# Side-chain replacements in a minibinder against a tail assembly protein

The target, a tail assembly protein or possibly one domain of it: MEITVGKKTYGLVFGFDFLKYANKHRAIEMDGVGIGAGSMTKIEAGSAFKDPEVLLFILKCATSTEKTKPSNEELEKFIEEAIVNGTYIGFYDEVVAEIKKDAVLQQAIAGNQVIEAVTKAK

The starting minibinder, 91 residues long: GMSKEEAVELLESLAKQLKALIKAVVGKRFSAFKKAAYYYYMAQHFIENIESSDKEYDADKLNRLIAKVEAAIAELAEKYPEYYEALKEAR

The two are predicted to dock like this:
């Protein structure tokens, strides 16, 4: 899966590299997600609401292996354009589908499900 | 408390106002945009949950969401005059 941000095209990388970045940075704060919740659980919970801050973090994790990474400002504009163009929900669903296909990320979510069951939105 | 139909109607009214705010600030002020978009999609999610379930909705959770949405709309309208004009058109 690829995205174009500004003039550069980025391949989105999932798996261990995604997970390493997500765990290292823990940039998402969410009310109603239990203490000790991992970043993957916060990603799962926020993506249910199409939370734009959660999508921003997902894209940062997925581009974390790039030598020259997209800036926060560039990613913010990308997200805004997706909403204006009406592609936001479809794009978000595609990204979530890639996370659901990834065995490493699904194992990380499953390992935290006992802790997170009470805080899941659905 | 409100019926499911009344709760959905209220959330849809608030979502309409949030959508007008999103349109007003997209490409201009990302912090305002993301706050409006967050509550817009939270409201839509709450509506989906009400409509897809045979169970009663959590009234305390709904009331907290409404309070947060109304506070966010008021704050954004005060801070950014362009939002004020968008809200007039949505009402």
């Amino acid at each position: 899966m690829e995205i174009t941000v500004g003039k550069k095209t980025y391949g989105l990388v999932f798996g261990f590299d995604f997970l390493k970045y997500a765990n290292k940075h823990r940039a998402i704060e969410m009310d109603g997600v239990g203490i000790g919740a991992g970043s993957m659980t916060k990603i799962e919970a926020g993506s249910a609401f199409k939370d734009p801050e959660v999508l921003l973090f997902i894209l940062k994790c997925a581009t974390s292996t790039e030598k020259t990474k997209p800036s926060n400002e560039e990613l913010e504009k990308f997200i805004e354009e997706a909403i204006v163009n009406g592609t936001y929900i479809g794009f978000y669903d595609e990204v979530v589908a890639e996370i659901k296909k990834d065995a490493v990320l699904q194992q990380a979510i499953a390992g935290n499900q006992v802790i997170e069951a009470v805080t899941k939105a659905k | 408390g409100m019926s499911k139909e009344e709760a959905v109607e209220l959330l849809e009214s608030l979502a309409k106002q949030l959508k007008a705010l999103i349109k007003a600030v997209v490409g201009k002020r990302f912090s305002a945009f993301k706050k409006a978009a967050y509550y817009y999609y939270m409201a839509q999610h709450f509506i989906e949950n009400i409509e897809s379930s045979d169970k009663e909705y959590d009234a305390d959770k709904l009331n907290r969401l409404i309070a947060k949405v109304e506070a966010a709309i008021a704050e954004l309208a005060e801070k950014y005059p362009e939002y004020y004009e968008a809200l007039k058109e949505a009402r």

The site is mostly helical. One part of the target presents F49 and P52 on either side of the loop residues K50 and D51. Another presents acidic E76 and E80 along with hydrophobic I83, V84, Y88 and I89. The binder meets this surface with V26, in a loop, and with one face of helix 2: F30, F33, K34, Y38, Y41, M42 and H45.

All structures and binding effects here are model predictions, and experiments might show something different. Each design is made from and compared with the best one so far, called the reference, which at first is the starting binder.

## Design 1: F30->N

Binder F30, in helix 2, rests against target E76 and E80. With F30->N in place, the binder is predicted to underperform the reference. No reliable binding pose emerges. Glutamate offers a nonpolar stem as well as a charged tip, and small, polar asparagine probably covers those stems less well than a ring does. The replacement is dropped.

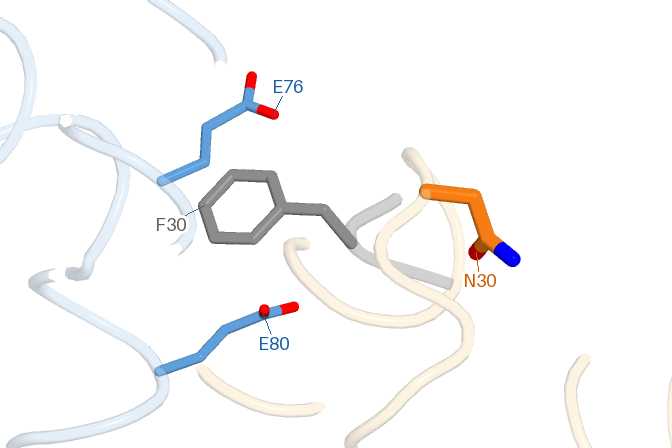
F30->N overlaid on the earlier pose near target E76 and E80, with the old side chain gray, the new one orange and target residues blue. Only one of the repeated predictions is pictured each time, with dashes for its possible hydrogen bonds; the description keeps to bonds found in a majority of the models.

## Design 2: F30->W

The same phenylalanine, lying on target E76 and E80, now becomes tryptophan. In the F30->W variant, predicted recognition of the target is greatly improved over the reference. W30 keeps both contacts, reaches target P52, L56 and I79, and forms a hydrogen bond to E53. The indole ring system seems to suit a hydrophobic patch edged with acids, since it offers both a broad nonpolar face and an NH donor. This design becomes the reference.

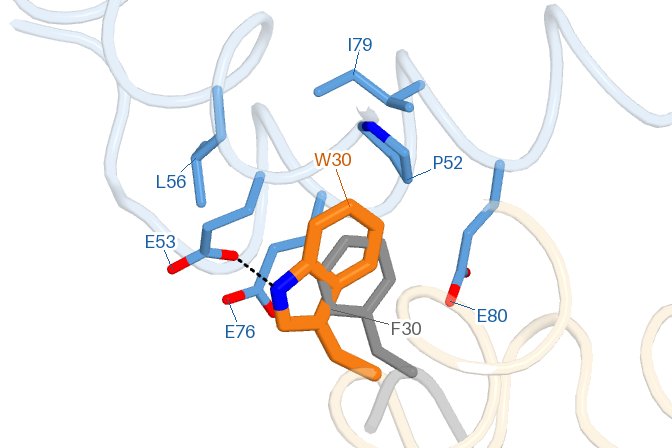
F30->W with target P52, E53, L56, E76, I79 and E80.

## Design 3: W30->Y, Y38->D, H45->L

All of these replacements lie in helix 2. Binder W30 covers the patch around target L56 and I79, Y38 touches target D51, and H45 touches target F49. The variant is predicted to be far less able to bind the target, and its placement is uncertain. Tyrosine may underfill the tryptophan's space, and D38 could be repelled by D51, but the effects cannot be separated. The reference stands.

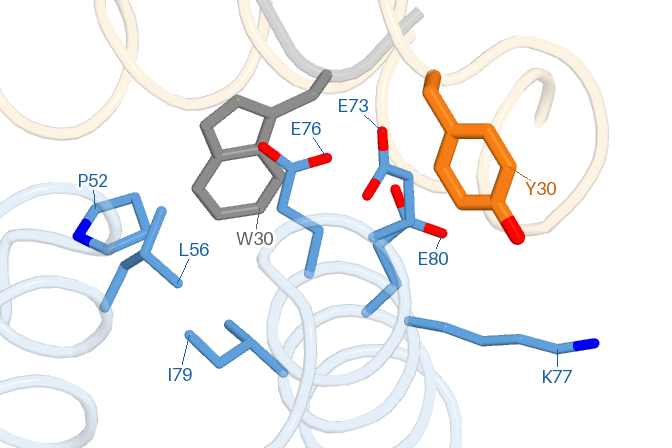
W30->Y with target residues including P52, L56, E76, I79 and E80.

## Design 4: M42->G, H45->Y, K55->E

Binder M42 and H45 both lean on target F49, while K55 lies in a loop with no lasting target contact. The modelled interaction between the target and this variant suffers. Y45 still meets F49, but neither G42 nor E55 engages the target consistently. Glycine removes a packing side chain and tends to destabilize helices, which may contribute, although the other replacements could also matter. None is kept.

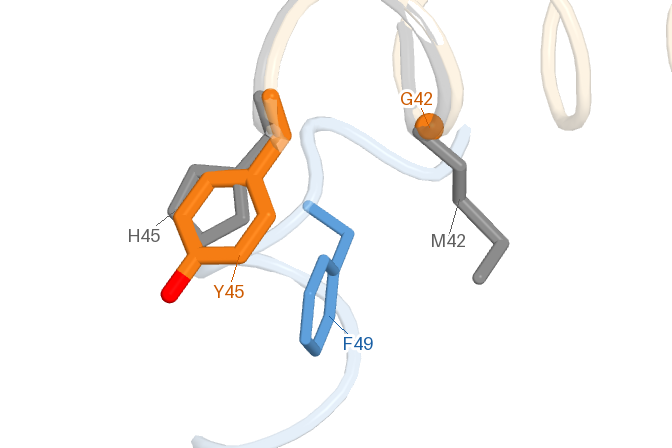
H45->Y and M42->G beside target F49.

## Design 5: F33->Y, Y38->I, M42->I

Along helix 2, binder F33 lies against target E80 and I83, Y38 against D51, and M42 against F49. With these replacements in place, the binder is expected to fall far short of the reference. The model finds no dependable pose. A hydroxyl at position 33 might be awkward to bury, and beta-branched isoleucines may fit the helix poorly, but no single cause is isolated. The reference is unchanged.

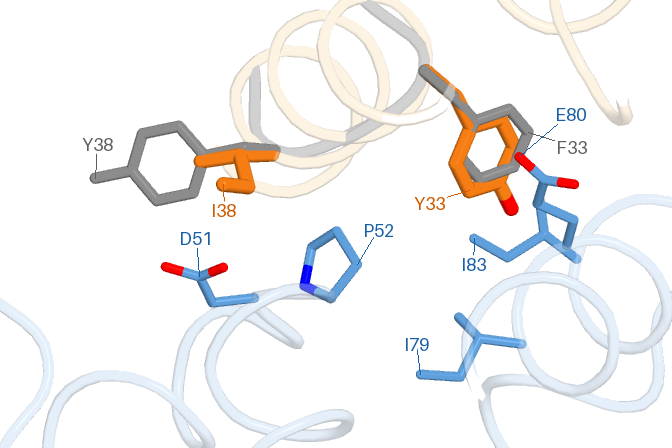
F33->Y and Y38->I overlaid on the earlier pose near target D51, P52, I79, E80 and I83.

## Design 6: Y41->R

Binder Y41, in helix 2, nestles among target K50, I83, Y88 and I89. In the Y41->R variant, computed recognition of the target is much poorer than in the reference. The binder no longer has a well-defined position. These largely hydrophobic surroundings probably favor an aromatic ring, and arginine would also bring a positive charge near K50. Y41 stays.

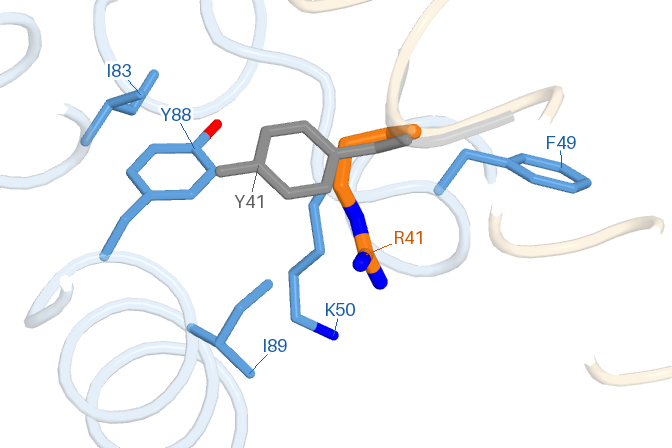
Y41->R overlaid on the earlier pose near target F49, K50, I83, Y88 and I89.

## Design 7: V26->K

Binder V26, in the loop before helix 2, touches target E80 and V84. The V26->K replacement is predicted to leave the binder better able to bind the target. K26 retains both contacts and adds a salt bridge with target E81. Lysine's hydrocarbon stem can apparently stand in for valine while its amine reaches the acid. This design is the new reference.

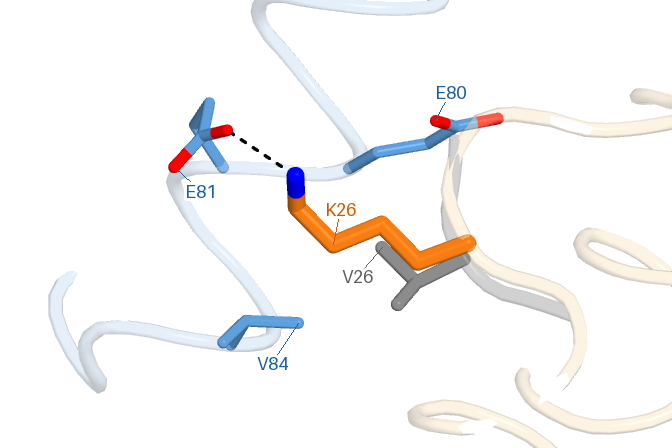
V26->K with target E80, E81 and V84.

## Design 8: H45->Y

Binder H45, which rests on target F49, is now replaced on its own. The predicted interaction between the target and the H45->Y variant suffers. Y45 contacts F49 just as histidine does, so the contacts do not explain the decline. The reference keeps H45.

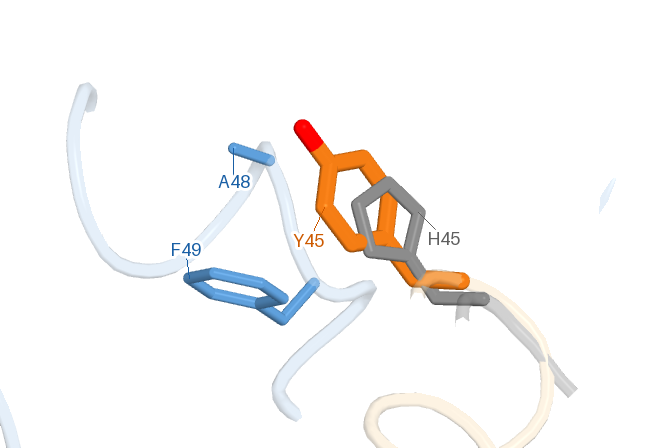
H45->Y with target A48 and F49.

## Design 9: K26->V, K34->F, Y38->F

In the reference, binder K26 forms a salt bridge with target E81, K34 in helix 2 forms another with E53, and Y38 touches D51. With these replacements in place, the binder is predicted to underperform the reference by a wide margin. No convincing pose is found. Stripping charged and polar groups that face target acids is a plausible cause. Valine at position 26 supports a pose in design 2, so that reversal is unlikely to be the whole explanation. All are discarded.

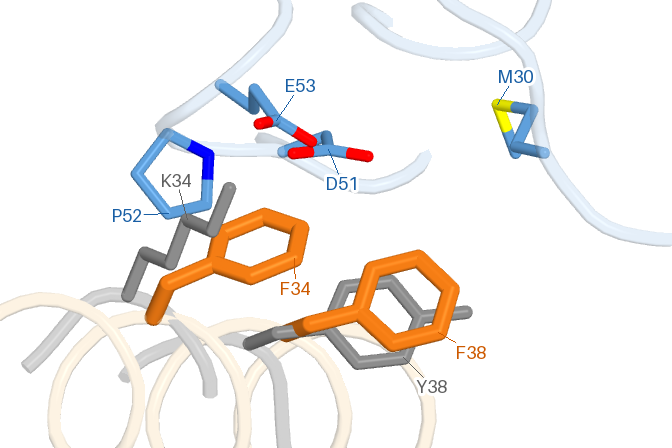
K34->F and Y38->F with target M30, D51, P52 and E53.

## Design 10: W30->M

Binder W30 spans target P52, L56, E76, I79 and E80 and is hydrogen-bonded to E53. In the W30->M variant, modelled recognition of the target is far poorer than in the reference. The arrangement of the complex becomes uncertain. Methionine is hydrophobic but narrow and flexible, with no side-chain donor, so greasiness alone seems insufficient here. W30 is retained.

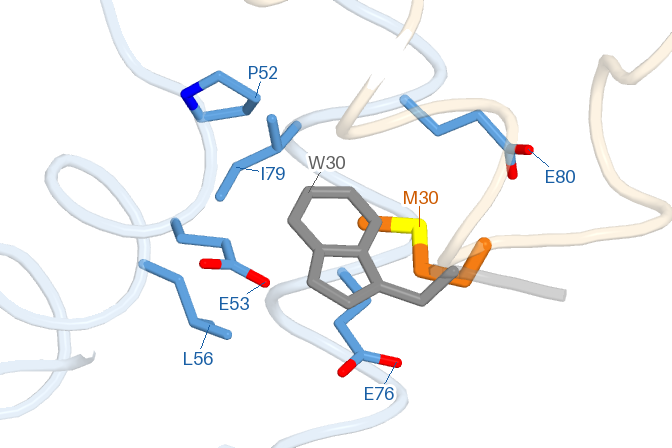
W30->M with target P52, E53, L56, E76, I79 and E80.

## Design 11: W30->Y, Y38->F, H45->L

Binder W30 sits on the patch beside target E53, Y38 on D51, and H45 on F49. This variant is expected to be much less able to bind the target, and it has no trustworthy pose. Unlike design 3, it puts no acid at position 38, so repulsion from D51 cannot explain both results. Suspicion falls on the shared W30->Y and H45->L, though neither is tested alone. The reference stands.

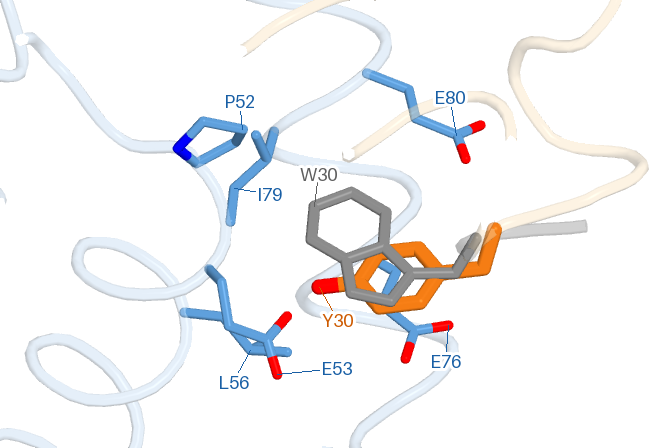
W30->Y overlaid on the earlier pose near target P52, E53, L56, E76, I79 and E80.

## Design 12: K26->Y, G27->R, Y41->M

In the binder's loop, K26 pairs with target E81 and the backbone of G27 is hydrogen-bonded to E80. In helix 2, Y41 lies among target K50, I83, Y88 and I89. The computed interaction between the target and this variant suffers badly, and the binder cannot be placed reliably. The replacements remove a charge, a flexible glycine and an aromatic ring together, and any of these losses could matter. None is carried forward.

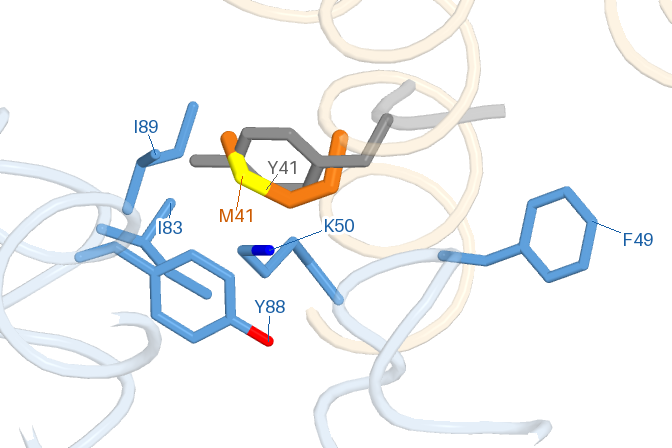
Y41->M with target F49, K50, I83, Y88 and I89.

## Design 13: W30->L, F33->L, M42->R

Binder W30 and F33 sit a helical turn apart and cover target residues including I79, E80 and I83, while M42 touches F49. With these replacements in place, the binder is predicted to fall well below the reference. A dependable pose is lacking. The leucines probably leave gaps where the rings lie, although a contribution from R42 cannot be excluded. The reference is unchanged.

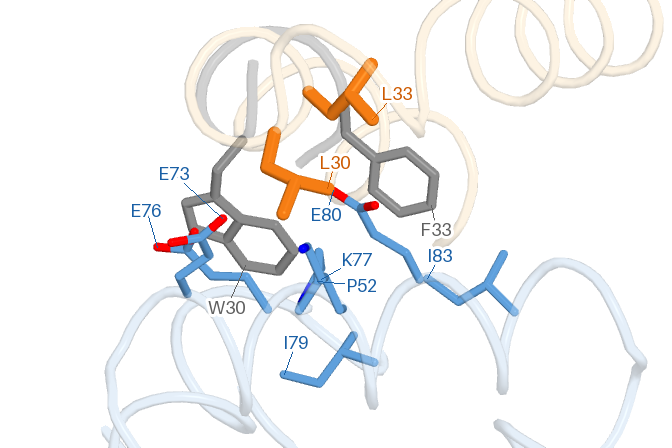
W30->L and F33->L overlaid on the earlier pose near target residues including P52, E76, I79, E80 and I83.

## Design 14: W30->F

Binder W30, with its broad packing and its hydrogen bond to target E53, returns to the starting residue while K26 remains. In the W30->F variant, predicted recognition of the target is much poorer than in the reference. The pose is unresolved. The result mirrors design 2 and suggests that tryptophan's size, its donor or both matter beyond simple aromaticity. W30 stays.

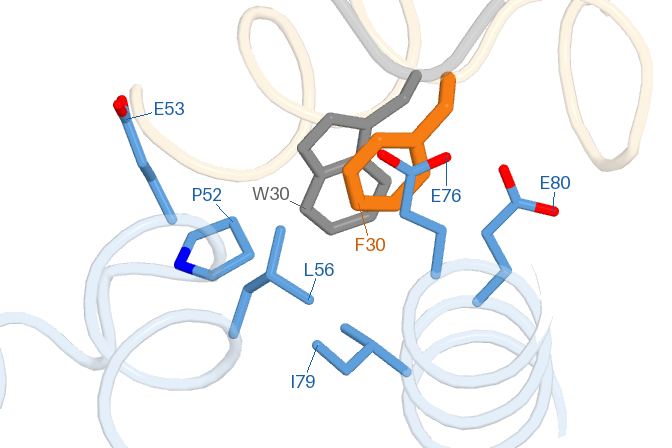
W30->F with target P52, E53, L56, E76, I79 and E80.

## Design 15: G27->E

Binder G27 makes a backbone hydrogen bond from the loop to target E80. The G27->E replacement is predicted to leave the binder less able to bind the target. E27 makes no persistent target contact, and neighboring K26 loses both its salt bridge with E81 and its contact with V84. The loop may need glycine's small size and flexibility to approach closely, and an added acid near E80 could also be repelled. G27 is kept.

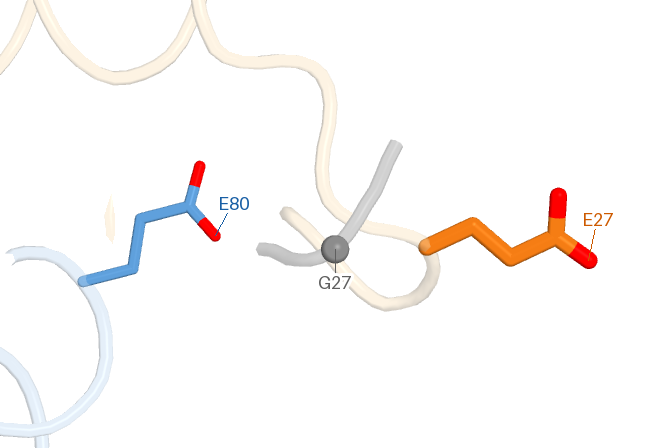
G27->E beside target E80.

## Design 16: M42->K, H45->Y, K68->N

Binder M42 and H45 both contact target F49, while K68, in helix 3, has no regular contact with the target. The modelled interaction between the target and this variant benefits. K42 keeps the F49 contact, presumably through its stem, and Y45 touches both A48 and F49. Binder Y38 now reaches F49 too, while N68 stays out of the interface.

Closer packing around F49 may explain the gain. Yet H45->Y alone is unfavorable in design 8, so its effect may depend on the accompanying replacements, and none can be credited individually. They are carried forward together.

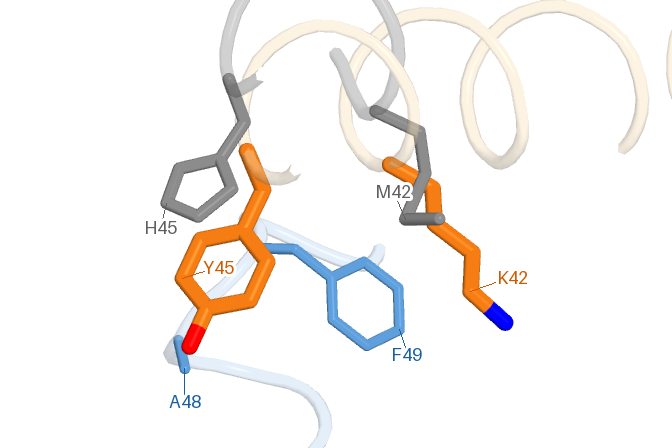
H45->Y and M42->K with target A48 and F49.

## The final binder

Design 16 is the best overall: GMSKEEAVELLESLAKQLKALIKAVKGKRWSAFKKAAYYYYKAQYFIENIESSDKEYDADKLNRLIANVEAAIAELAEKYPEYYEALKEAR

It carries V26->K, F30->W, M42->K, H45->Y and K68->N. It is predicted to bind far better than the starting binder, and its interface is modelled with confidence. K26 still touches target V84, but its salt bridge with E81 is absent from this complex.

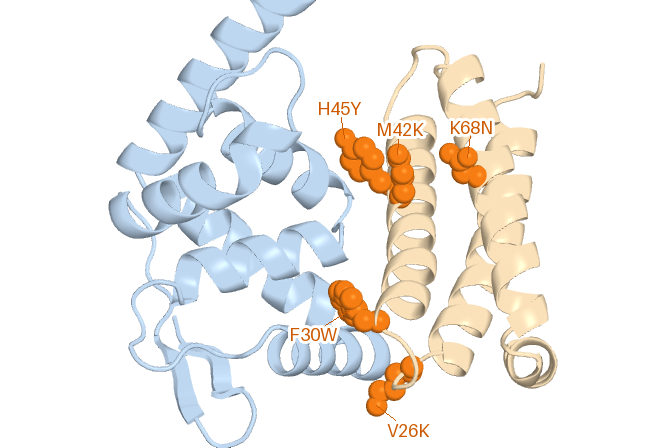
The final complex, with the target pale blue, the binder pale orange and side chains that differ from the start shown as orange spheres.

## What this target wants

The predictions favor a helix that lays large aromatic side chains across the site. The clearest preference is for tryptophan at binder position 30, covering target P52, L56 and I79 and hydrogen-bonding to E53. They also favor keeping Y41 among target K50, I83, Y88 and I89. F33 against I83, K34 paired with E53, and Y38 beside D51 complete this face, although these positions are only changed alongside others.

In the loop, the predictions favor lysine at position 26, near the target's acids and V84, and glycine at 27, whose backbone bonds to E80. Around target F49, they favor K42 and Y45 as a combination, tested together with N68.

The replacements to avoid, on these predictions, are smaller side chains at position 30, arginine at 41, glutamate at 27, and tyrosine at 45 as a lone change.